# Designing a minibinder against ComK

The starting design is a 64-residue minibinder with two strands, two helices and a long loop, set against the competence protein ComK from Fervidibacillus.

Target (possibly one domain of the protein): MKDTILPLLENQLIITEFTYAIQPVFEGEYQSIIYSEHGLFYSQKKPLTLIKDACDASFSTFEERRRMIIREFRYNFRVPIPVSLEHDIFAFPTEAIQSPFCEWYFVNNIVNIIPAKGGSKVIFLNGSSVTTSIPVHLLIKQLERASRCMTALKNYRKMMKFLEEKKNS

Starting binder: MRLRLVGDFTDDEVADIAELLALFLANAPRARLPDTRRRWRRHARRHRPPRPGLDGPAIRFIIE

A model of the two together, with the target as the first chain:
Amino acid sequence: MKDTILPLLENQLIITEFTYAIQPVFEGEYQSIIYSEHGLFYSQKKPLTLIKDACDASFSTFEERRRMIIREFRYNFRVPIPVSLEHDIFAFPTEAIQSPFCEWYFVNNIVNIIPAKGGSKVIFLNGSSVTTSIPVHLLIKQLERASRCMTALKNYRKMMKFLEEKKNS
Amino acid sequence: MRLRLVGDFTDDEVADIAELLALFLANAPRARLPDTRRRWRRHARRHRPPRPGLDGPAIRFIIE
């Protein structure tokens, strides 16, 4: 068995519009599995660190985005995070973000959430799925909250563009 | 950052996977094209899932 090292350009992001979920692992040196349309990525970083790094790679930090969502939508727990509004990358946590068991799911790539023994099965755009111990009703609630945030933010952005164009006309 | 592609792949497969992955990580519009997705799926179908709780073939990477 022979692994191959692939070079990447500096500043390439692992979290993309094709990312499906991030689950913690407690096995050796790895802290996270990142599920995506394009395979499984094992990372030594914790799930929250991966989300923060993805946010902080652009002009506003994770904390700034989280604070904005809390302020605008009045959510105080399991707050959805717009990782990239431009690329439709929205993620929601399954519990307190400091919990070592917190998982992250990406709104735009989820097709369905169904019951499974001991929890739920999350089905993604490419037909793949992952299982989790998180109850179906909790995941559906979080998906609905995150979807509402995404729609509202995108519509607000459209409104601001419309008003800006009206001023310049 | 470096990615370690886990498993035995031919040099041609590695080259193709590297090209496709560069598109995906850059969030490039070409990554969404059906032909691009079909090329990726061919590589993925040659591998079984590494662990229970994942349904479907997958290519594994380690971030270093």
């Amino acid at each position: 068995m022979k692994d191959t090292i692939l070079p990447l350009l500096e500043n390439q992001l692992i979290i993309t519009e094709f990312t499906y979920a991030i689950q913690p692992v407690f096995e050796g040196e790895y802290q996270s599995i990142i599920y995506s349309e394009h395979g499984l990525f094992y990372s030594q970083k914790k799930p929250l660190t991966l989300i923060k790094d993805a946010c902080d790679a652009s002009f506003s930090t994770f904390e700034e985005r989280r604070r904005m969502i809390i302020r605008e939508f009045r959510y105080n727990f399991r707050v959805p995070i717009p990782v990239s509004l431009e690329h439709d990358i929205f993620a929601f946590p399954t519990e307190a973000i400091q919990s070592p068991f917190c998982e992250w799911y990406f709104v735009n790539n989820i097709v369905n959430i169904i019951p499974a023994k001991g929890g739920s099965k999350v089905i993604f755009l490419n037909g793949s799925s992952v299982t989790t111990s998180i109850p179906v009703h909790l995941l559906i609630k979080q998906l609905e909250r995150a979807s509402r945030c995404m729609t509202a933010l995108k519509n607000y952005r459209k409104m601001m563009k419309f008003l800006e164009e009206k001023k310049n006309s | 950052m470096r990615l370690r592609l886990v498993g035995d792949f031919t040099d041609d497969e590695v080259a193709d996977i590297a090209e496709l992955l560069a598109l995906f990580l850059a969030n490039a519009p070409r990554a969404r094209l059906p032909d691009t997705r079909r090329r990726w799926r061919r590589h993925a179908r040659r591998h079984r899932p590494p662990r229970p709780g994942l349904d479907g073939p997958a290519i594994r990477f380690i971030i270093e």

The binder's first strand pairs with target Thr4 and Leu6, and its second with target Leu40 and Tyr42. Its helices reach target Ile14, Glu37 and His38, while the long loop runs past target Tyr35, Ser129 and Thr131.

All structures and binding changes here are computed predictions, not measurements. Mutations are always in the binder, and each candidate is compared with its parent, the best design so far.

## 1. Positions 7, 40 and 54

The first candidate changes glycine 7 to lysine, tryptophan 40 to asparagine and leucine 54 to asparagine. Gly7 makes a backbone hydrogen bond to target Asp3, Trp40 rests on target His38, and Leu54 lies against target Tyr35 and Leu40.

Predicted affinity decreases sharply, and the complex cannot be modelled reliably. Losing two hydrophobic contacts may be responsible, but the mutations cannot be separated.

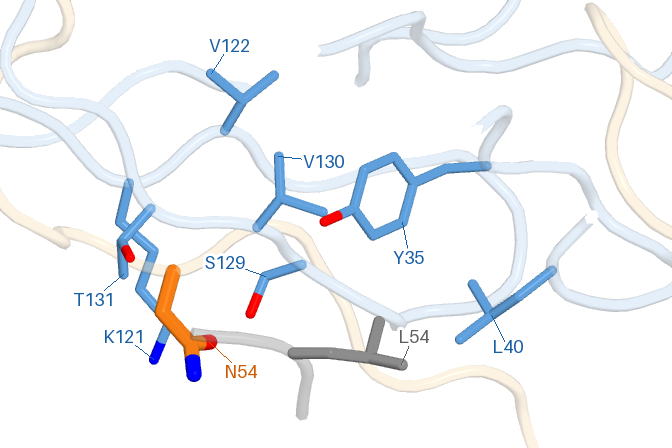
Leucine 54 to asparagine, overlaid on the parent's pose near target Tyr35 and Leu40, with the old side chain gray, the new one orange and target residues blue. Each close-up shows one of several predicted models, with close polar atoms joined by dashes; some don't hold up in repeat predictions, and the text doesn't count them.

## 2. Position 61

Phenylalanine 61 to arginine replaces a second-strand ring that contacts target Leu6 and Phe41.

Predicted binding is far weaker, with no dependable placement of the binder. A charged side chain probably cannot settle into this hydrophobic patch.

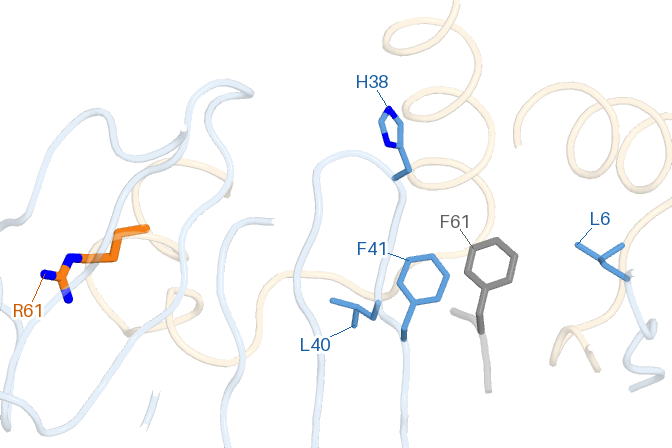
Phenylalanine 61 to arginine, overlaid on the parent's pose beside target Leu6 and Phe41.

## 3. Positions 27 and 60

Asparagine 27 to aspartate is paired with arginine 60 to lysine. Asn27 grazes target Thr16, Glu17 and His87; Arg60 lies on target Leu40 and Tyr42.

Predicted affinity is essentially unchanged, so the parent stays. Asp27 hydrogen-bonds to target His87 but approaches the negative Glu17, effects that may cancel. Lys60 keeps only the Tyr42 contact.

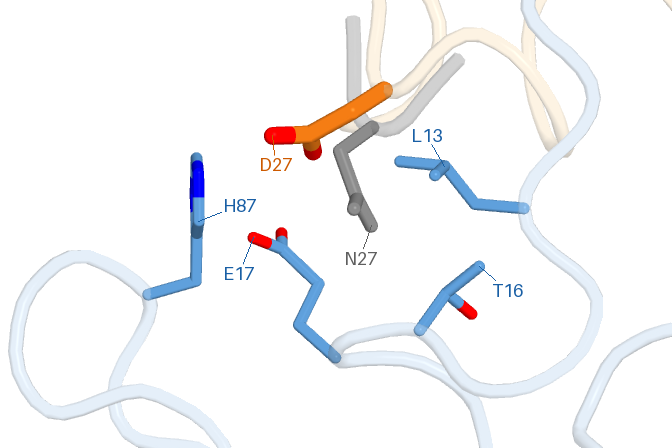
Asparagine 27 to aspartate, near target Thr16, Glu17 and His87.

## 4. Positions 3, 25 and 59

Next come leucine 3 to arginine, leucine 25 to histidine and isoleucine 59 to alanine. Leu3 touches target Leu8 and Phe41, Leu25 touches target Leu8 and Ile14, and Ile59 pairs through its backbone with target Leu40.

The combination is expected to reduce affinity greatly, and no trustworthy pose emerges. Placing two polar groups on the greasy surface around target Leu8 is a plausible cause.

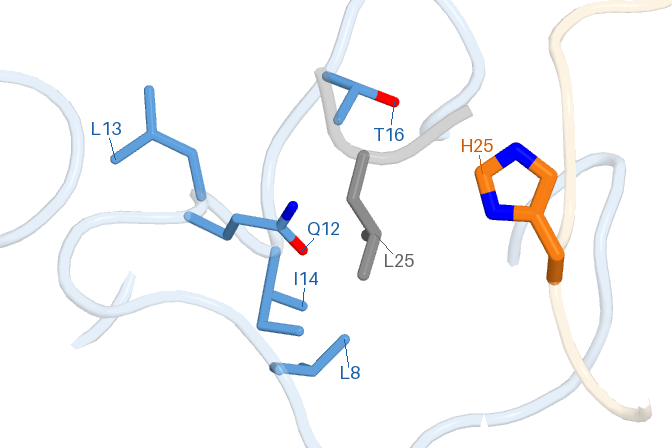
Leucine 25 to histidine, overlaid on the parent's pose near target Leu8 and Ile14.

## 5. Positions 5, 32 and 59

This candidate carries leucine 5 to phenylalanine, arginine 32 to methionine and isoleucine 59 to valine. Leu5 pairs with target Thr4 and touches Leu6. Arg32 forms a salt bridge with target Glu17 and leans on Phe18, while Ile59 bonds to the target's Leu40 backbone.

Predicted binding is much weaker. Val59 keeps its hydrogen bond, but Met32 gives up the salt bridge. Phe5 touches target Thr4 without the backbone pairing, and binder residues 6–8 lose contacts, suggesting that the strand's end peels away.

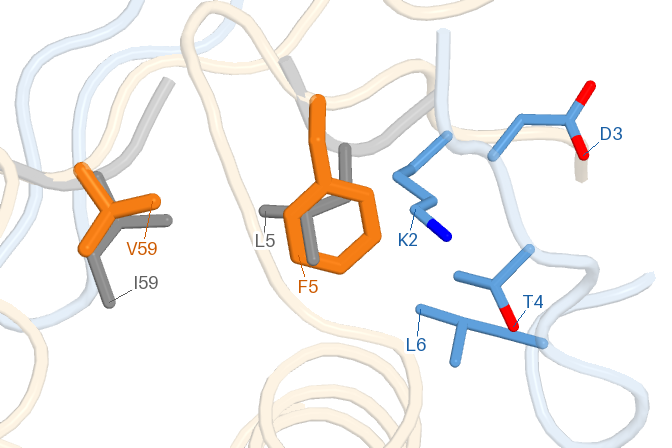
Leucine 5 to phenylalanine and isoleucine 59 to valine, with target Asp3, Thr4 and Leu6.

## 6. Position 54

Leucine 54 to tyrosine alters the long loop where it meets target Tyr35 and Leu40.

Predicted affinity increases, and this becomes the parent. Tyr54 keeps both partners, and its broad ring probably covers them more fully. Elsewhere, binder Trp40 gains a hydrogen bond to the target's His38 backbone.

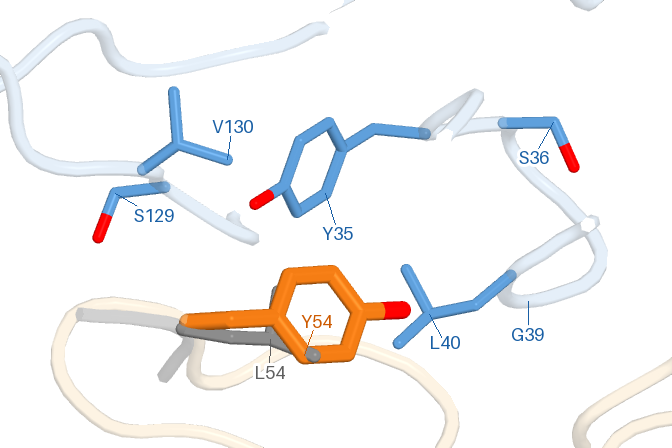
Leucine 54 to tyrosine, beside target Tyr35, Leu40 and Val130.

## 7. Positions 26 and 50

Alanine 26 to serine accompanies proline 50 to arginine. Ala26, in the first helix, hydrogen-bonds through its backbone to target Gln12, and Pro50 sits on target Leu40.

The pair is expected to enhance affinity and is carried forward. Neither new residue explains the gain directly: Ser26 only brushes target Gln12, and Arg50 has no lasting partner. A subtle repositioning may help, since binder Leu25 now pairs with the target's Leu13 backbone, Asn27 meets target His87, and Tyr54 reaches target Val130.

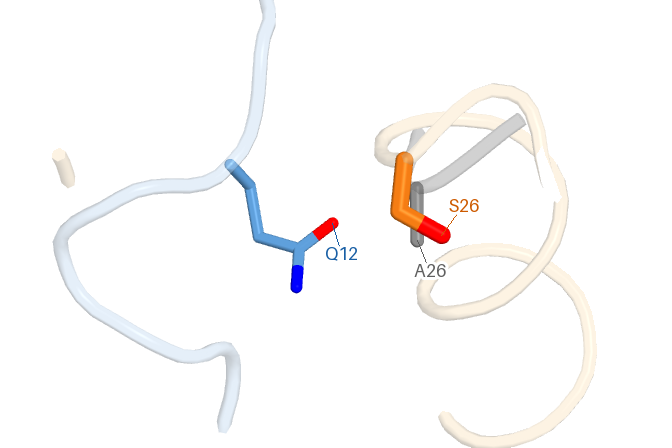
Alanine 26 to serine, next to target Gln12.

## 8. Position 54

Tyrosine 54 to leucine restores the original residue where the ring contacts target Tyr35, Leu40 and Val130.

Predicted affinity decreases steeply, and the tyrosine stays. Leu54 retains the first two contacts but not the third, and binder Arg51 slips off target Tyr35. The ring seems to help seat the surrounding loop.

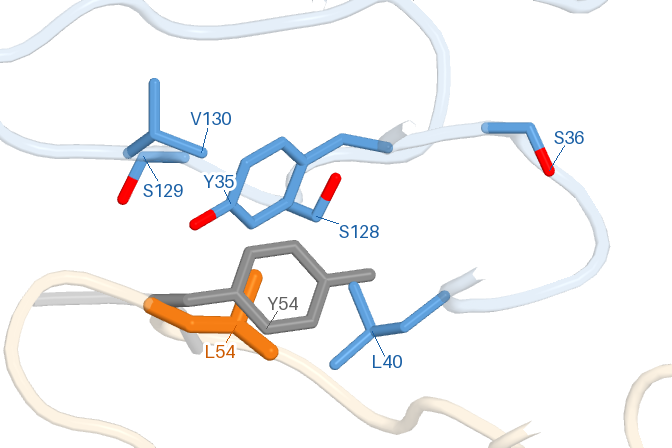
Tyrosine 54 to leucine, among target Tyr35, Leu40 and Val130.

## 9. Position 49

Proline 49 to alanine changes a loop residue with no persistent target contact in this parent.

Predicted binding is about the same, and the parent is retained. Ala49 also stays clear of the target. Binder Asp55 loses hydrogen bonds to target Ser129, apparently at little cost.

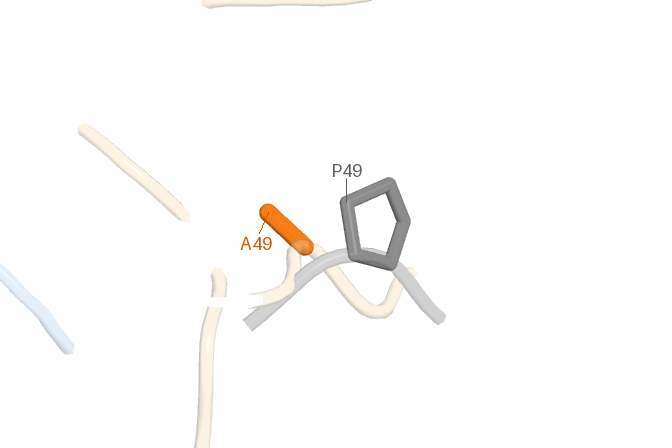
Proline 49 to alanine, with no target residue close enough to draw.

## 10. Positions 1, 18 and 57

Here the mutations are methionine 1 to arginine, alanine 18 to isoleucine and proline 57 to arginine. Met1 touches target Gln12 and Ile14, Ala18 touches target Pro7, and Pro57 skims target residues 37–40, Asn126 and Ser128.

Predicted binding is stronger, and all three enter the parent. Arg1 lies along target Leu8 and hydrogen-bonds to the Gln12 backbone, while Ile18 reaches target Leu6. Both could secure the target's N-terminal segment. Arg57 makes no consistent contact, though individual contributions are unresolved.

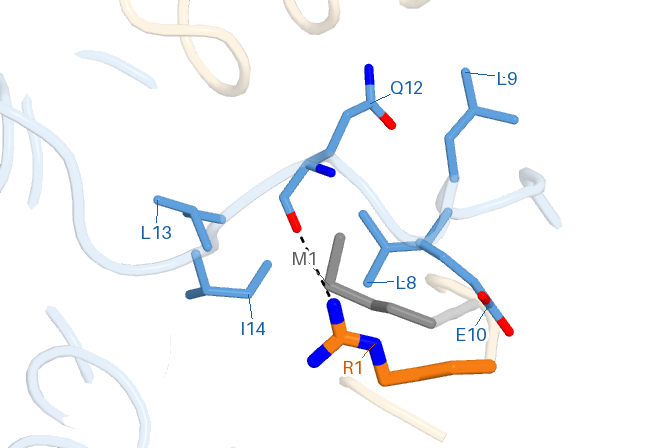
Methionine 1 to arginine, near target Leu8, Gln12 and Ile14.

## 11. Position 24

Phenylalanine 24 to valine shrinks a first-helix side chain lying against target Phe18, Glu37 and His38.

The mutation is expected to reduce affinity. Val24 still touches target Phe18 and His38 but loses Glu37, and binder Leu21 leaves target His38. Valine is probably too small to fill this space.

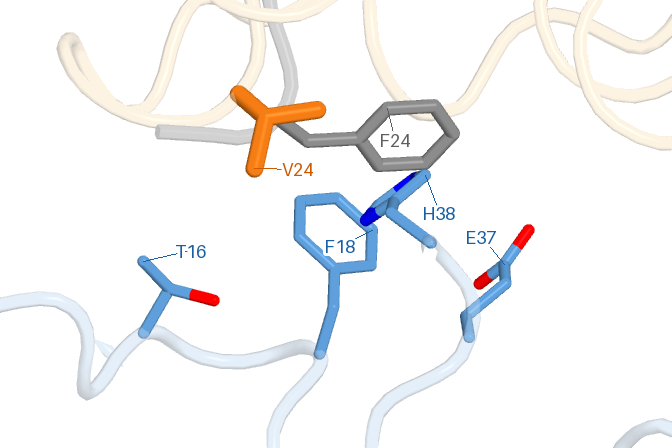
Phenylalanine 24 to valine, beside target Phe18, Glu37 and His38.

## 12. Position 54

Tyrosine 54 to leucine is tried in the current parent, where the ring touches target Tyr35, Leu40 and Ser128.

Predicted binding is far weaker. Leu54 makes only glancing contacts, and binder Phe24 loses target Phe18 and Glu37. The tyrosine appears to steady the interface beyond its own loop.

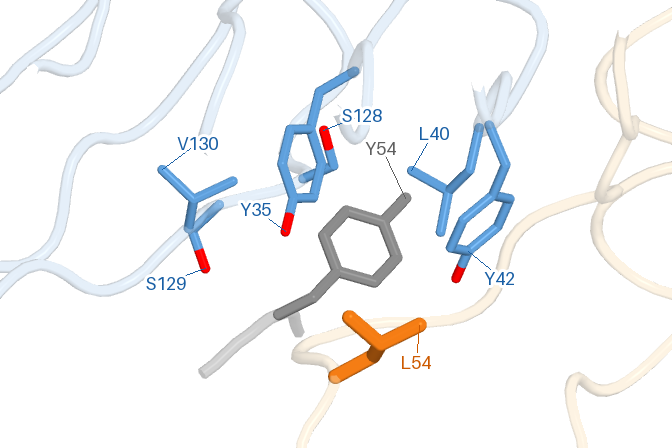
Tyrosine 54 to leucine, near target Tyr35, Leu40 and Ser128.

## 13. Positions 3 and 51

Leucine 3 to tyrosine comes with arginine 51 to tryptophan. Leu3 pairs with target Leu6 and contacts Leu8 and Phe41. Arg51 rests on target Ile33 and Tyr35, hydrogen-bonds to Gln23 and Tyr35, and forms a salt bridge with Glu27.

Predicted affinity decreases. Tyr3 keeps its backbone pairing but leaves target Leu8. Trp51 adds packing on target Val25 and Tyr42 while losing Gln23 and Glu27. The extra bulk may not repay those polar bonds, although either mutation could be responsible.

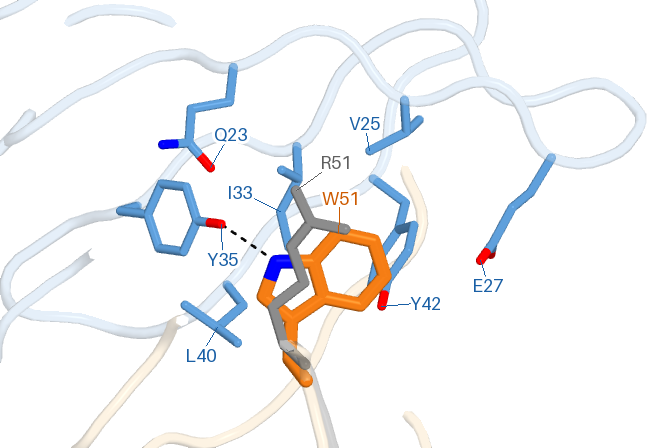
Arginine 51 to tryptophan, among target Gln23, Glu27, Ile33 and Tyr35.

## 14. Positions 1, 7 and 59

This candidate combines arginine 1 to leucine, glycine 7 to alanine and isoleucine 59 to tyrosine. The old residues hydrogen-bond to target Gln12, Asp3 and Leu40, respectively, and Arg1 also touches target Leu8.

Together they are expected to reduce affinity substantially. Tyr59 preserves its backbone bond, but Leu1 keeps only the packing and Ala7 loses target Asp3. The first strand may be loosened at both ends.

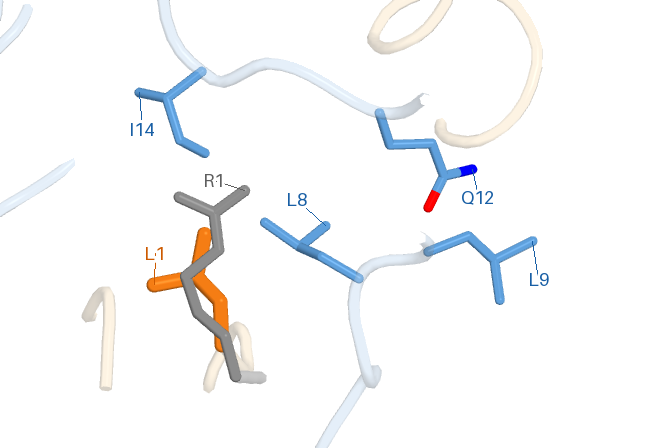
Arginine 1 to leucine, near target Leu8 and Gln12.

## 15. Positions 25 and 40

Leucine 25 to methionine is joined by tryptophan 40 to tyrosine. Leu25 touches target Gln12 and pairs with Leu13; Trp40 rests on target His38 and bonds to the Glu37 backbone.

Predicted affinity holds steady, leaving the parent in place. Met25 adds contact with target Ile14. Tyr40 packs against target Glu37 and His38 and bonds to the Gly39 backbone instead. Both mutations preserve the side chain's character, which probably explains the tolerance.

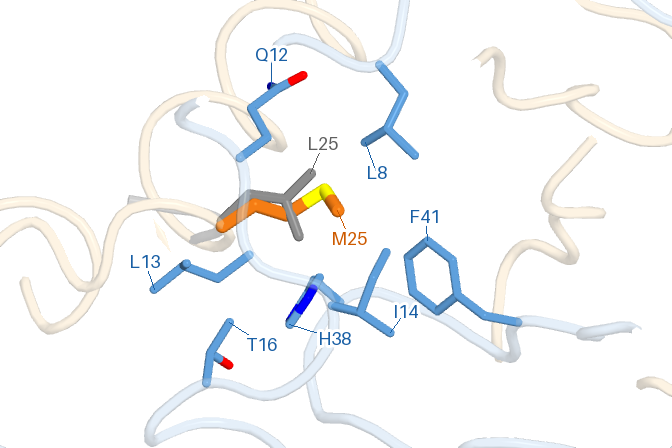
Leucine 25 to methionine, beside target Gln12, Leu13 and Ile14.

## 16. Positions 5 and 55

The mutations are leucine 5 to arginine and aspartate 55 to phenylalanine. Leu5 pairs with target Thr4 and packs against it and Leu6, while Asp55 pairs with the target's Ser129 backbone.

Predicted binding is much weaker, and the binder's position becomes uncertain. Arginine may suit the nonpolar contact poorly, but Phe55 could also distort the loop.

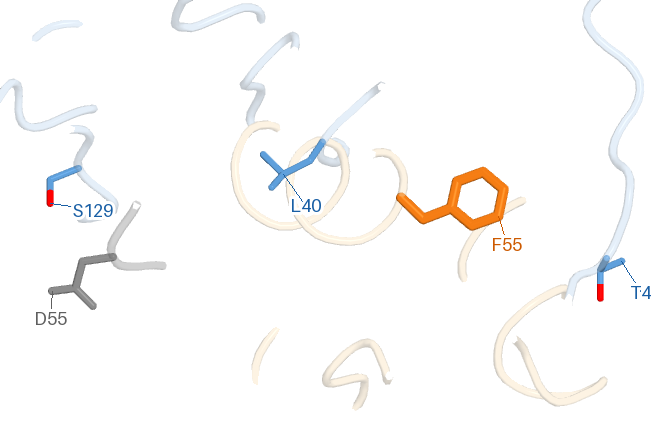
Aspartate 55 to phenylalanine, overlaid on the parent's pose near target Leu40 and Ser129.

## 17. Positions 24, 54 and 55

Phenylalanine 24 to tyrosine, tyrosine 54 to tryptophan and aspartate 55 to asparagine arrive together. Phe24 contacts target Phe18, Glu37 and His38; Tyr54 contacts target Tyr35, Leu40 and Ser128; Asp55 pairs with target Ser129.

Predicted affinity decreases markedly. Asn55 keeps its bond, and Trp54 adds target Ser129 and Val130. However, Tyr24 trades target Glu37 for Thr16, and binder Arg37 and Trp40 also lose contacts with target Glu37. The larger side chains may push the helices out of place.

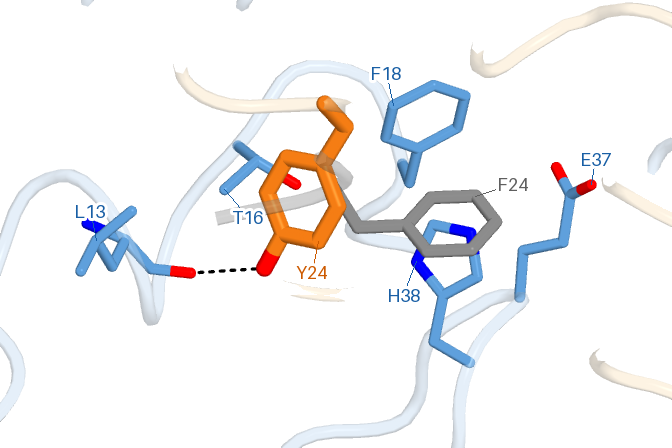
Phenylalanine 24 to tyrosine, near target Thr16, Phe18, Glu37 and His38.

## What this target wants

The best design is candidate 10, carrying Arg1, Ile18, Ser26, Arg50, Tyr54 and Arg57. Its interface is modelled with confidence, and its predicted binding is far stronger than the starting design's.

Final binder: RRLRLVGDFTDDEVADIIELLALFLSNAPRARLPDTRRRWRRHARRHRPRRPGYDGRAIRFIIE

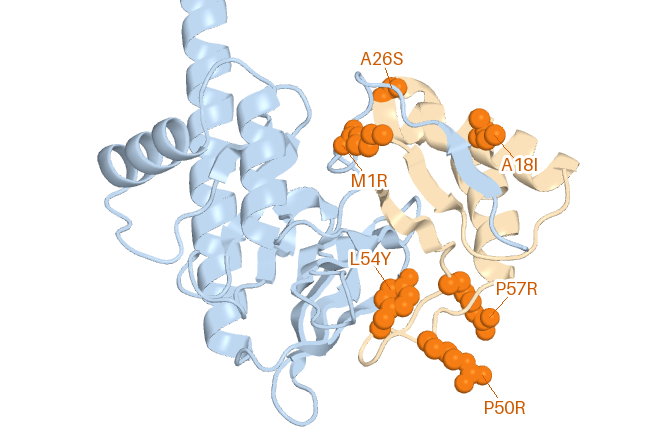
The final complex, with the target pale blue, the binder pale orange and side chains that differ from the start as orange spheres.

The predictions favor a binder that pairs its backbone with target Thr4, Leu6, Leu40 and Tyr42 and covers the nearby nonpolar surfaces. Single mutations give the clearest evidence, supporting three binder aromatics: Tyr54 against target Tyr35 and Leu40, Phe61 by target Phe41, and Phe24 against target Phe18 and His38.

Combined mutations suggest, less certainly, keeping leucines at binder positions 3 and 5, glycine at 7, a hydrophobic residue at 25 and an aromatic at 40. They also favor binder arginines at 1, 32 and 51, facing target Gln12, Glu17 and Glu27, respectively.

The predictions argue against placing charge in the hydrophobic patches, shrinking the rings at binder positions 24 and 54, or adding bulk at the expense of existing hydrogen bonds and salt bridges.